Researcher: The starting design is a nanobody against a nucleotidyltransferase family protein from Bifidobacterium. Both chains are numbered sequentially, without antibody numbering.

Target: MKALDVISRVAMPQQIAEIARPIALQHHVNELYLFGSMARGEGHTDSDIDFIYQFDDTANPMIDEWALRDDLVSTFGREIDLVKNDTLPLNCRTDWLKCSV

Nanobody: QVQLQESGGGLVQAGDSLRLSCAASGRIFSINDGGWFRQAPGKEREFVAASDYTGQYADSVKGRFTISRNNAKNTVYLQMNSLKPEDTAVYYCVAEILIELEELGRYYSRAYWGQGTQVTVSS

Computed backbone of the complex, before any changes:
């Protein structure tokens, strides 16, 4: 099965999210959001798929992030960008950063 | 853009030690966590170590490997002692780095990977 066939059938943001949700749940993710061009409906068949995620408290973050990325790449057949929803940075730097949510 | 580069791999004998380094370069605001994975020929990539504040290790390396880091140098290390032939693999560094996502106006964590360094342990 070609990756383009899967993507052409799930180009709509809702369809992407519905396919990704069970995969994310298998890897201890309790929040998943689509962002970027695919979320705005501006994606192409070659576009990366961008997700914001958060683990529940049972995850092993390094292992689960790697496994989640691998499964999503296998499912969608394109590059996956995963960013963790850390609503506060670990360090606040005064020269150019704000501690914000 | 952030780049990670591993170094310190090589050919050693069983029982030897090696120290791997992973230097992060580019626009780095902070490194939130660092880790190592490895991939032996014909096998899937596997977790080795993560440097959260308590340290996490795969069972196969506990007691022999130690992860550490120097935040001032943006460098993560893996000290590998009592090496065995089954430790032969390409070792990949991973770092969770805080970045600013302009379209969201906030800071998020993203994992970055190095290109790998070969470790070969002969009997």
């Amino acid at each position: 099965m070609k990756a383009l066939d899967v993507i052409s059938r799930v180009a709509m943001p809702q369809q992407i999210a519905e396919i990704a949700r069970p995969i994310a749940l298998q890897h201890h993710v309790n929040e998943l959001y689509l962002f970027g061009s695919m979320a705005r409906g501006e994606g192409h068949t070659d576009s990366d798929i961008d997700f914001i995620y958060q683990f529940d408290d049972t995850a092993n973050p390094m292992i689960d992030e790697w496994a989640l990325r691998d499964d999503l790449v296998s499912t969608f057949g394109r590059e996956i960008d995963l960013v963790k929803n850390d609503t506060l940075p670990l360090n606040c730097r005064t020269d150019w950063l704000k501690c914000s949510v | 853009q952030v780049q990670l580069q591993e170094s310190g791999g090589g050919l050693v004998q069983a029982g030897d030690s090696l120290r791997l380094s992973c230097a992060a370069s580019g626009r780095i605001f902070s490194i939130n966590d660092g880790g190592w994975f490895r991939q032996a020929p014909g096998k899937e990539r596997e977790f080795v170590a993560a440097s959260d504040y308590t340290g996490q290790y795969a069972d196969s390396v506990k007691g022999r490997f130690t992860i550490s880091r120097n935040n001032a140098k943006n460098t993560v290390y893996l000290q590998m002692n009592s090496l065995k032939p089954e430790d032969t693999a390409v070792y990949y560094c991973v770092a969770e780095i805080l970045i600013e996502l302009e379209e969201l106006g906030r800071y998020y964590s993203r994992a970055y990977w190095g290109q790998g360094t070969q470790v070969t342990v002969s009997s």

How does it sit?

Modeller: All structures and binding effects here are computed and may be mistaken. The nanobody's D33, F37, F47, A50 and V94 surround M62 on a target helix, while its F37, R45 and W113 meet target W66. Its CDR3 follows a target strand: S109 pairs backbones with K84, Y108 rests on V83 and N85, and E96 and R110 form salt bridges with K84 and D81, respectively.

Researcher: The first trial is G34M/A111S. G34 in CDR1 grazes target M62, and A111 in CDR3 grazes target E65 and R69.

Modeller: This is a much better predicted binder and becomes the baseline. M34 still only brushes target M62, while S111 hydrogen-bonds to target E65. A hydroxyl beside that carboxylate plausibly helps, though either edit could be responsible.

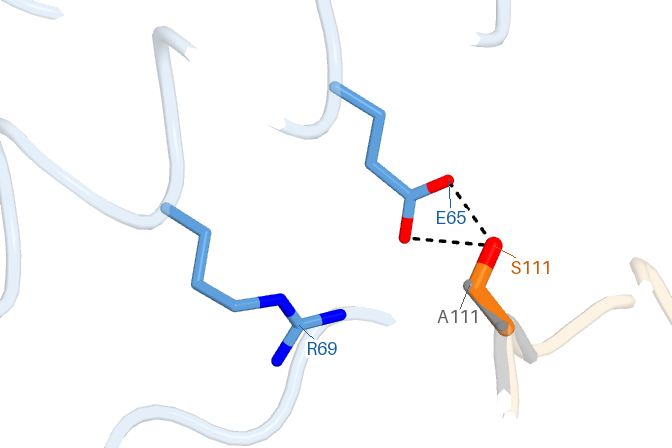
A111S beside target E65 and R69, with the old side chain gray, the new one orange and target residues blue. These views use one predicted model apiece and draw its polar contacts as dashes; the text counts only contacts that most of the models share.

Researcher: What about Y108R/R110S? Y108 lies against target I52, V83, K84 and N85; R110 bridges to target D81 and touches V83.

Modeller: The calculation strongly disfavors it and finds no reliable pose. Removing both an aromatic contact and a charge pair probably loosens CDR3's hold on the strand.

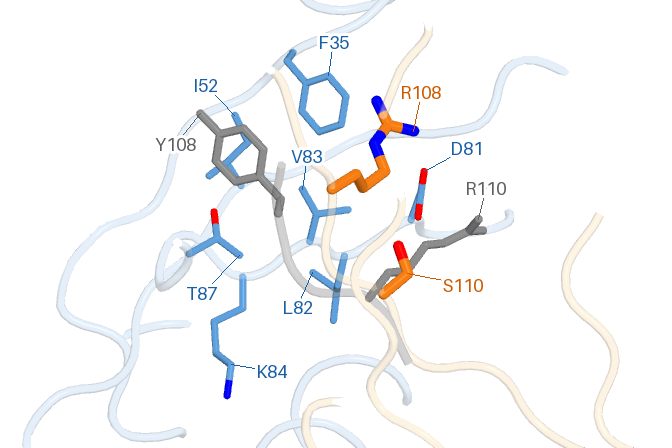
Y108R/R110S overlaid on the earlier pose, near target I52, D81, V83 and K84.

Researcher: And R106Y/S111Y in CDR3? R106 has no consistent partner, and S111 bonds to target E65.

Modeller: The pair comes out ahead in the prediction and is carried forward. Y106 touches target L88. Y111 rests against target M62 and E65 and hydrogen-bonds to the backbone of P61. Tyrosine can cover more surface while still offering a hydroxyl, which may explain the gain.

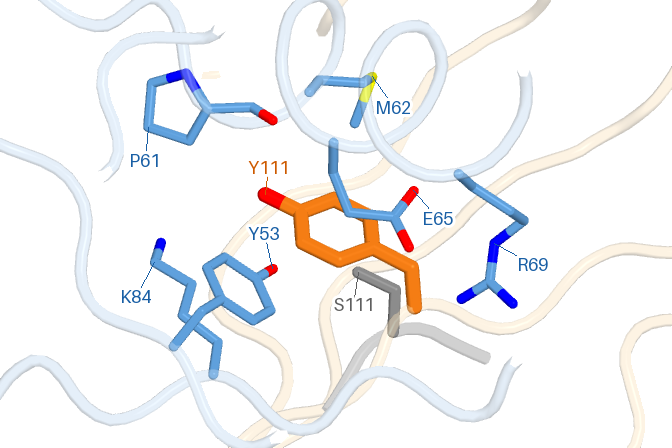
S111Y with target P61, M62 and E65.

Researcher: Next is G35D/L101W/Y106H/S109P. The nanobody's G35, in CDR1, skims target M62. In CDR3, L101 touches target V83, Y106 touches L88, and S109 pairs with the K84 backbone.

Modeller: These are predicted to weaken binding sharply. W101 reaches target F35, D81 and V83, and P109 keeps the backbone pairing, but H106 has no partner. D35 presses on target M62, while the nanobody's A50 loses it. Burying a charge beside methionine may be costly.

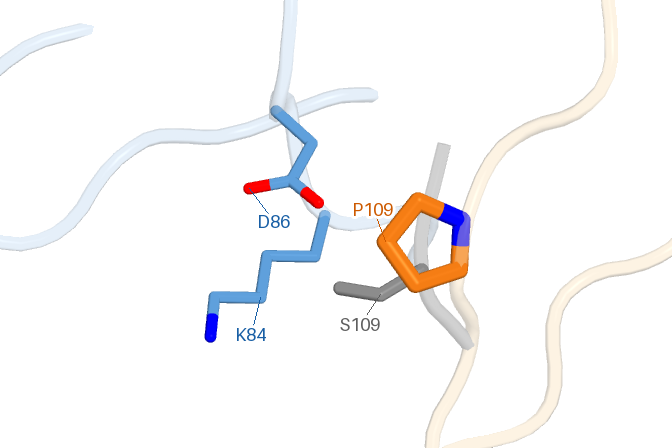
S109P beside target K84 and D86.

Researcher: How does Y106R/Y108A/S109I/R110Y fare? The old residues meet, in order, target L88, V83 and N85, the K84 backbone, and D81 and V83.

Modeller: It is a far poorer predicted binder. I109 preserves the backbone pairing, but R106 and A108 hardly reach the target, and Y110 keeps target V83 without the salt bridge. Backbone pairing apparently cannot make up for those side-chain losses.

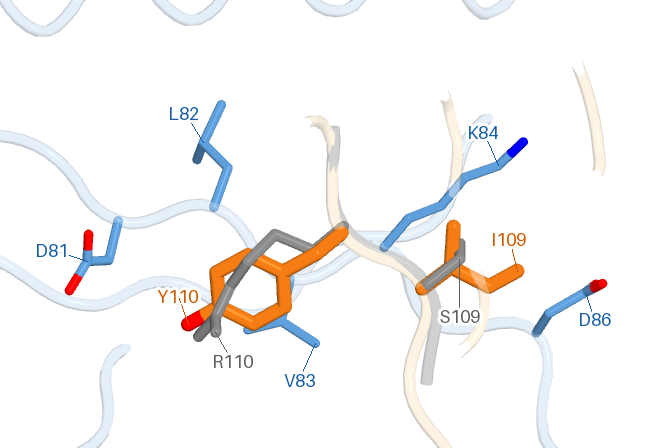
S109I/R110Y along target D81 to K84 and D86.

Researcher: Consider D33E/Q56N/E103G/R110E. D33 touches target M62, Q56 in CDR2 grazes N60, E103 has a backbone hydrogen bond with R93, and R110 pairs with D81.

Modeller: That set is expected to hurt considerably. E33 stays on target M62, but N56 and G103 lose their partners. E110 retains only target V83. Putting an acid near target D81 likely turns attraction into repulsion.

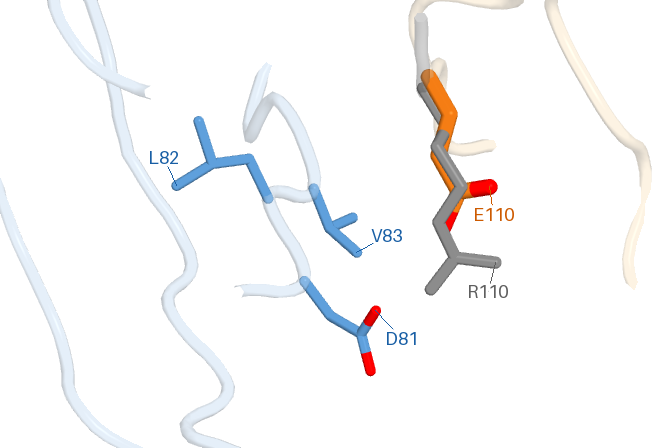
R110E beside target D81, L82 and V83.

Researcher: What happens with Q56Y/L104F? Q56 brushes target N60, and L104 in CDR3 rests on target F35, I52 and W96.

Modeller: Predicted binding is about unchanged, so the baseline stays. Y56 skims target N60 and I63, and F104 has no lasting contact. The leucine's hydrophobic contacts may contribute little, unless the other edit offsets their loss.

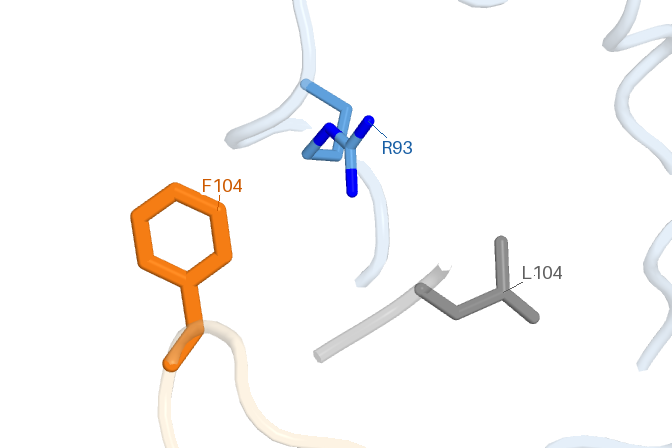
L104F near target R93, with the old binder overlaid on the new pose.

Researcher: Now G35L/V94M. The nanobody's G35 just reaches target M62, and V94, at the base of CDR3, sits against it.

Modeller: This falls far behind in the prediction, with no dependable pose. Both edits add bulk, so they may fill the space that target M62 needs, despite their suitably hydrophobic chemistry.

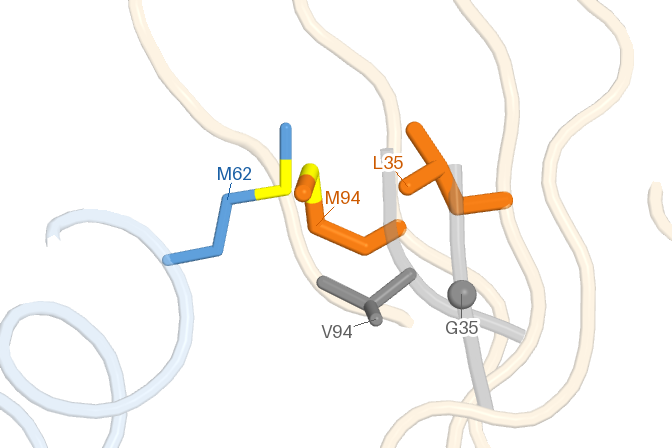
G35L/V94M around target M62.

Researcher: Take E103W/Y108I/S109Q/Y111H. E103 bonds to target R93, Y108 covers V83 and N85, S109 pairs with K84, and Y111 meets P61, M62 and E65.

Modeller: It is heavily disfavored by the calculation, and its placement is uncertain. Replacing both tyrosines may weaken the strand and helix contacts together, but the four edits cannot be separated.

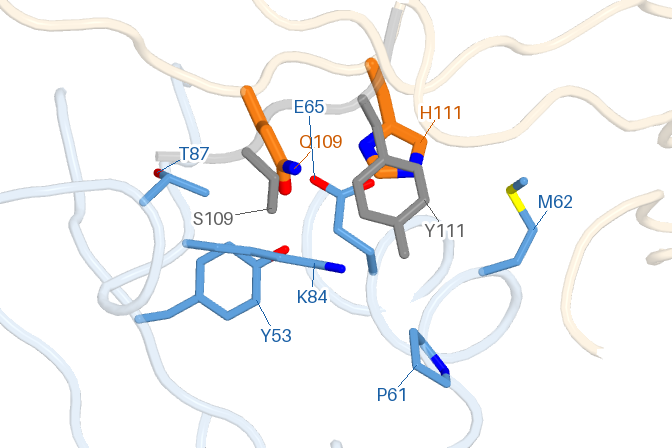
S109Q/Y111H near target P61, M62, E65 and K84.

Researcher: And V94L/R110L? V94 touches target M62, while R110 contacts target D81 and V83.

Modeller: The result is a poorer predicted binder. L94 keeps target M62, though the nanobody's F37 loses it. L110 keeps target V83 but cannot pair with D81. New hydrogen bonds from the nanobody's Y107 and S109 apparently fail to compensate.

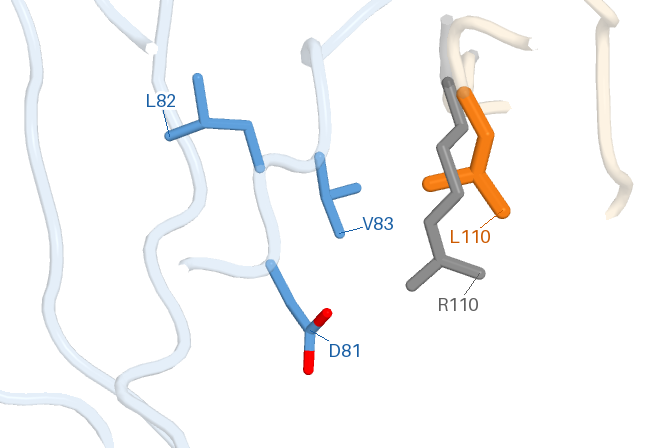
R110L beside target D81, L82 and V83.

Researcher: What of G35L/L104F/Y108K/R110Q? G35 grazes target M62, L104 touches target F35, I52 and W96, Y108 covers V83 and N85, and R110 bridges to D81.

Modeller: A large weakening is predicted, and no convincing pose emerges. L104F was tolerated alongside Q56Y, so suspicion falls on crowding at target M62 and the loss of the nanobody's tyrosine and arginine along the strand.

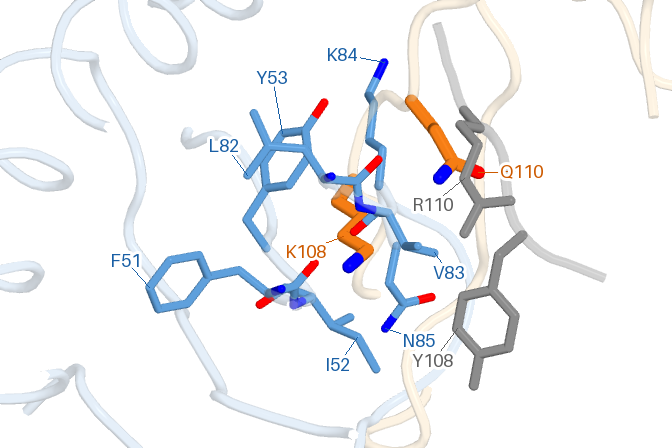
Y108K/R110Q overlaid on the earlier pose, near target I52, V83, K84 and N85.

Researcher: Then D33E/E96D/L101F/E102D. D33 touches target M62. The nanobody's E96 bridges to target K84 but lies near the like-charged D86. L101 touches target V83, and E102 has no regular partner.

Modeller: Together they are expected to help, and this becomes the baseline. E33 and D96 keep those partners, including the nearby acid, while F101 and D102 make no stable contact. Elsewhere, the nanobody's N32 hydrogen-bonds to target D86, Y107 pairs with its backbone, and Y106 shifts from target L88 to T87. The loop may settle better, but the edited residues' own contacts do not explain the gain.

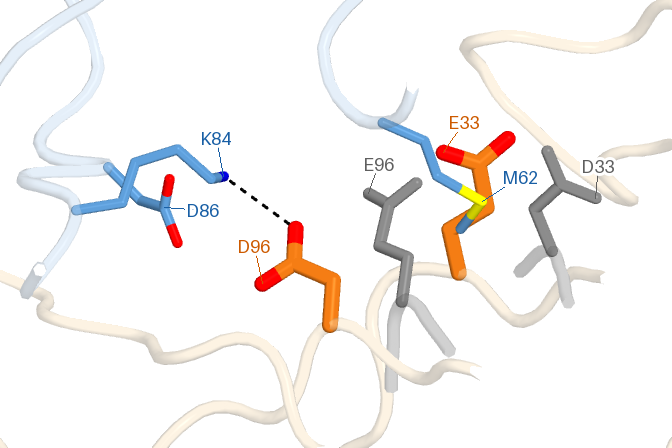
D33E/E96D with target M62, K84 and D86.

Researcher: How about D96E/G105P? The nanobody's D96 pairs with target K84 near D86, and G105 in CDR3 makes no consistent contact.

Modeller: The prediction comes out roughly level, leaving the baseline in place. E96 keeps the salt bridge, and P105 has no partner. Either acid seems adequate opposite target K84.

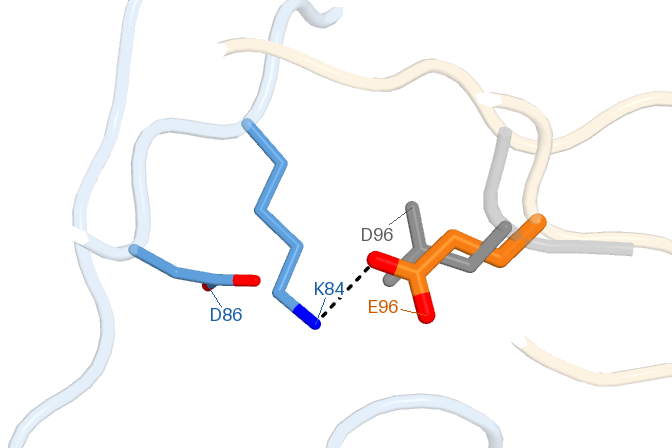
D96E beside target K84 and D86.

Researcher: Next comes E33L/Y106K. E33 lies against target M62, and Y106 against target T87.

Modeller: The calculation disfavors this pair. L33 and K106 keep those partners, but the nanobody's Y53 loses target P61 and its Y108 loses target I52. The cost may be indirect, and the contacts do not single out either edit.

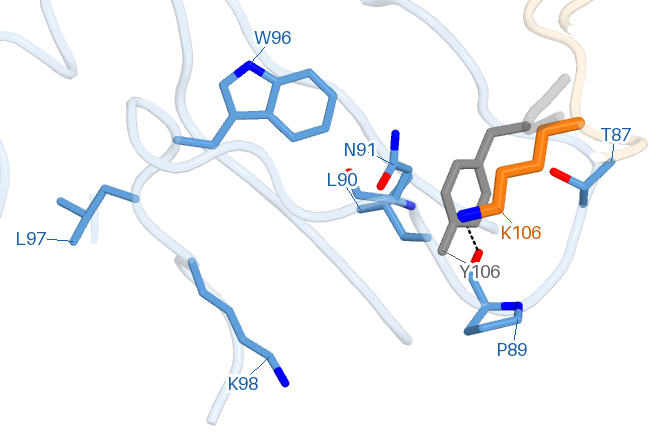
Y106K near target T87, P89 and W96.

Researcher: What about E33Y/A50Y/V94L/R110Q? E33, A50 in CDR2 and V94 all touch target M62, and R110 pairs with target D81.

Modeller: It comes out well behind in the prediction, without a trustworthy pose. Three larger side chains probably crowd target M62, while neutral glutamine cannot form the salt bridge.

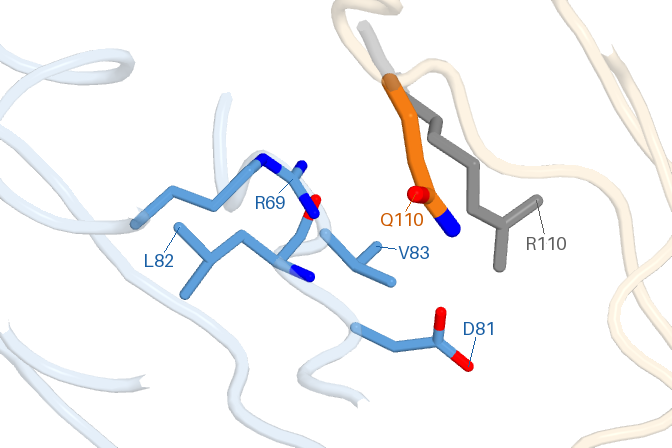
R110Q near target R69, D81, L82 and V83.

Researcher: And G35M/A50I/L104W/G105F? G35 skims target M62 and A50 rests on it. L104 now only brushes target D95 and W96, and G105 has no partner.

Modeller: These are expected to hurt badly, and no pose is well supported. Added bulk around target M62 is again a plausible cause, though the two large rings in CDR3 could also contribute.

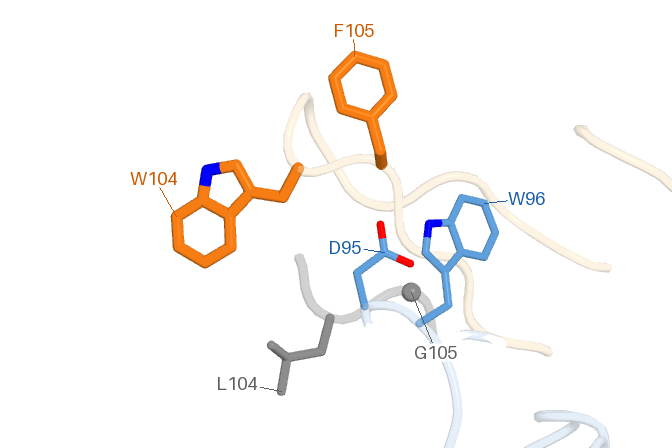
L104W/G105F overlaid on the earlier pose, near target D95 and W96.

Researcher: How does R110E/Y111I do? R110 bridges to target D81. Y111 bonds to the backbone of target M62 and lies against M62, E65 and K84.

Modeller: It is a much poorer predicted binder, with no settled pose. Glutamate would likely repel target D81, and isoleucine has neither tyrosine's reach nor its hydroxyl.

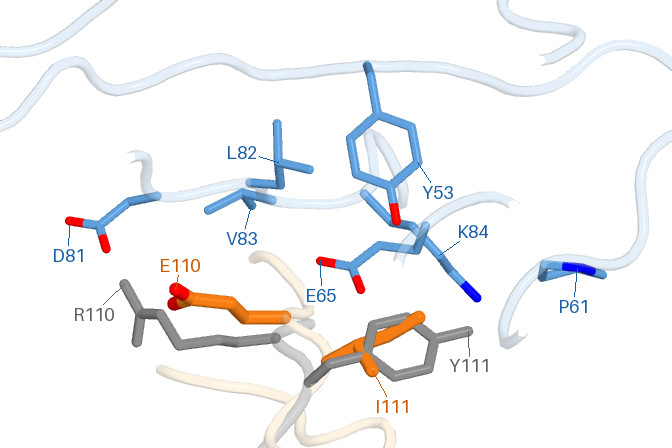
R110E/Y111I near target P61, E65, D81 and K84.

Researcher: Which design is best overall?

Modeller: The one carrying D33E/G34M/E96D/L101F/E102D/R106Y/A111Y. It is a far better predicted binder than the start, and its modelled interface is confident.

Final sequence: QVQLQESGGGLVQAGDSLRLSCAASGRIFSINEMGWFRQAPGKEREFVAASDYTGQYADSVKGRFTISRNNAKNTVYLQMNSLKPEDTAVYYCVADILIEFDELGYYYSRYYWGQGTQVTVSS

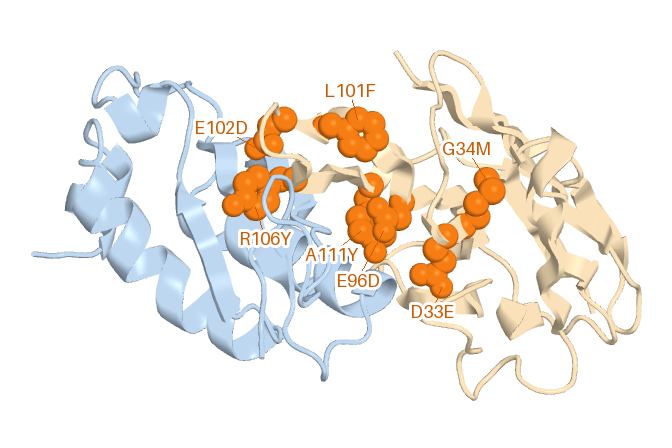
The final complex, with the target pale blue, the nanobody pale orange and side chains that differ from the start as orange spheres.

Researcher: So what does this target want from a binder?

Modeller: The predictions favor holding the helix and strand together, although every trial combines edits, so individual preferences are inferred. At the helix, they favor room for target M62, with the nanobody's G35, A50 and V94 kept small. The framework's F37, R45 and W113 cover target W66, and its F47 covers I63; these were never varied. Nanobody position 111 suits a hydroxyl-bearing residue, preferably tyrosine, which can bond to the helix backbone and lie against target M62 and E65.

Along the strand, they favor the nanobody's R110 opposite target D81, Y108 over target I52, V83 and N85, and either acid at nanobody position 96 opposite target K84. The nanobody's S109 and Y107 pair with the backbone of target K84 and D86, and its Y106 appears to suit the adjoining loop. The calculations argue against adding bulk or charge at nanobody position 35, enlarging 50 or 94, or replacing Y108 or R110. Every variant that gives up that arginine is a poorer predicted binder.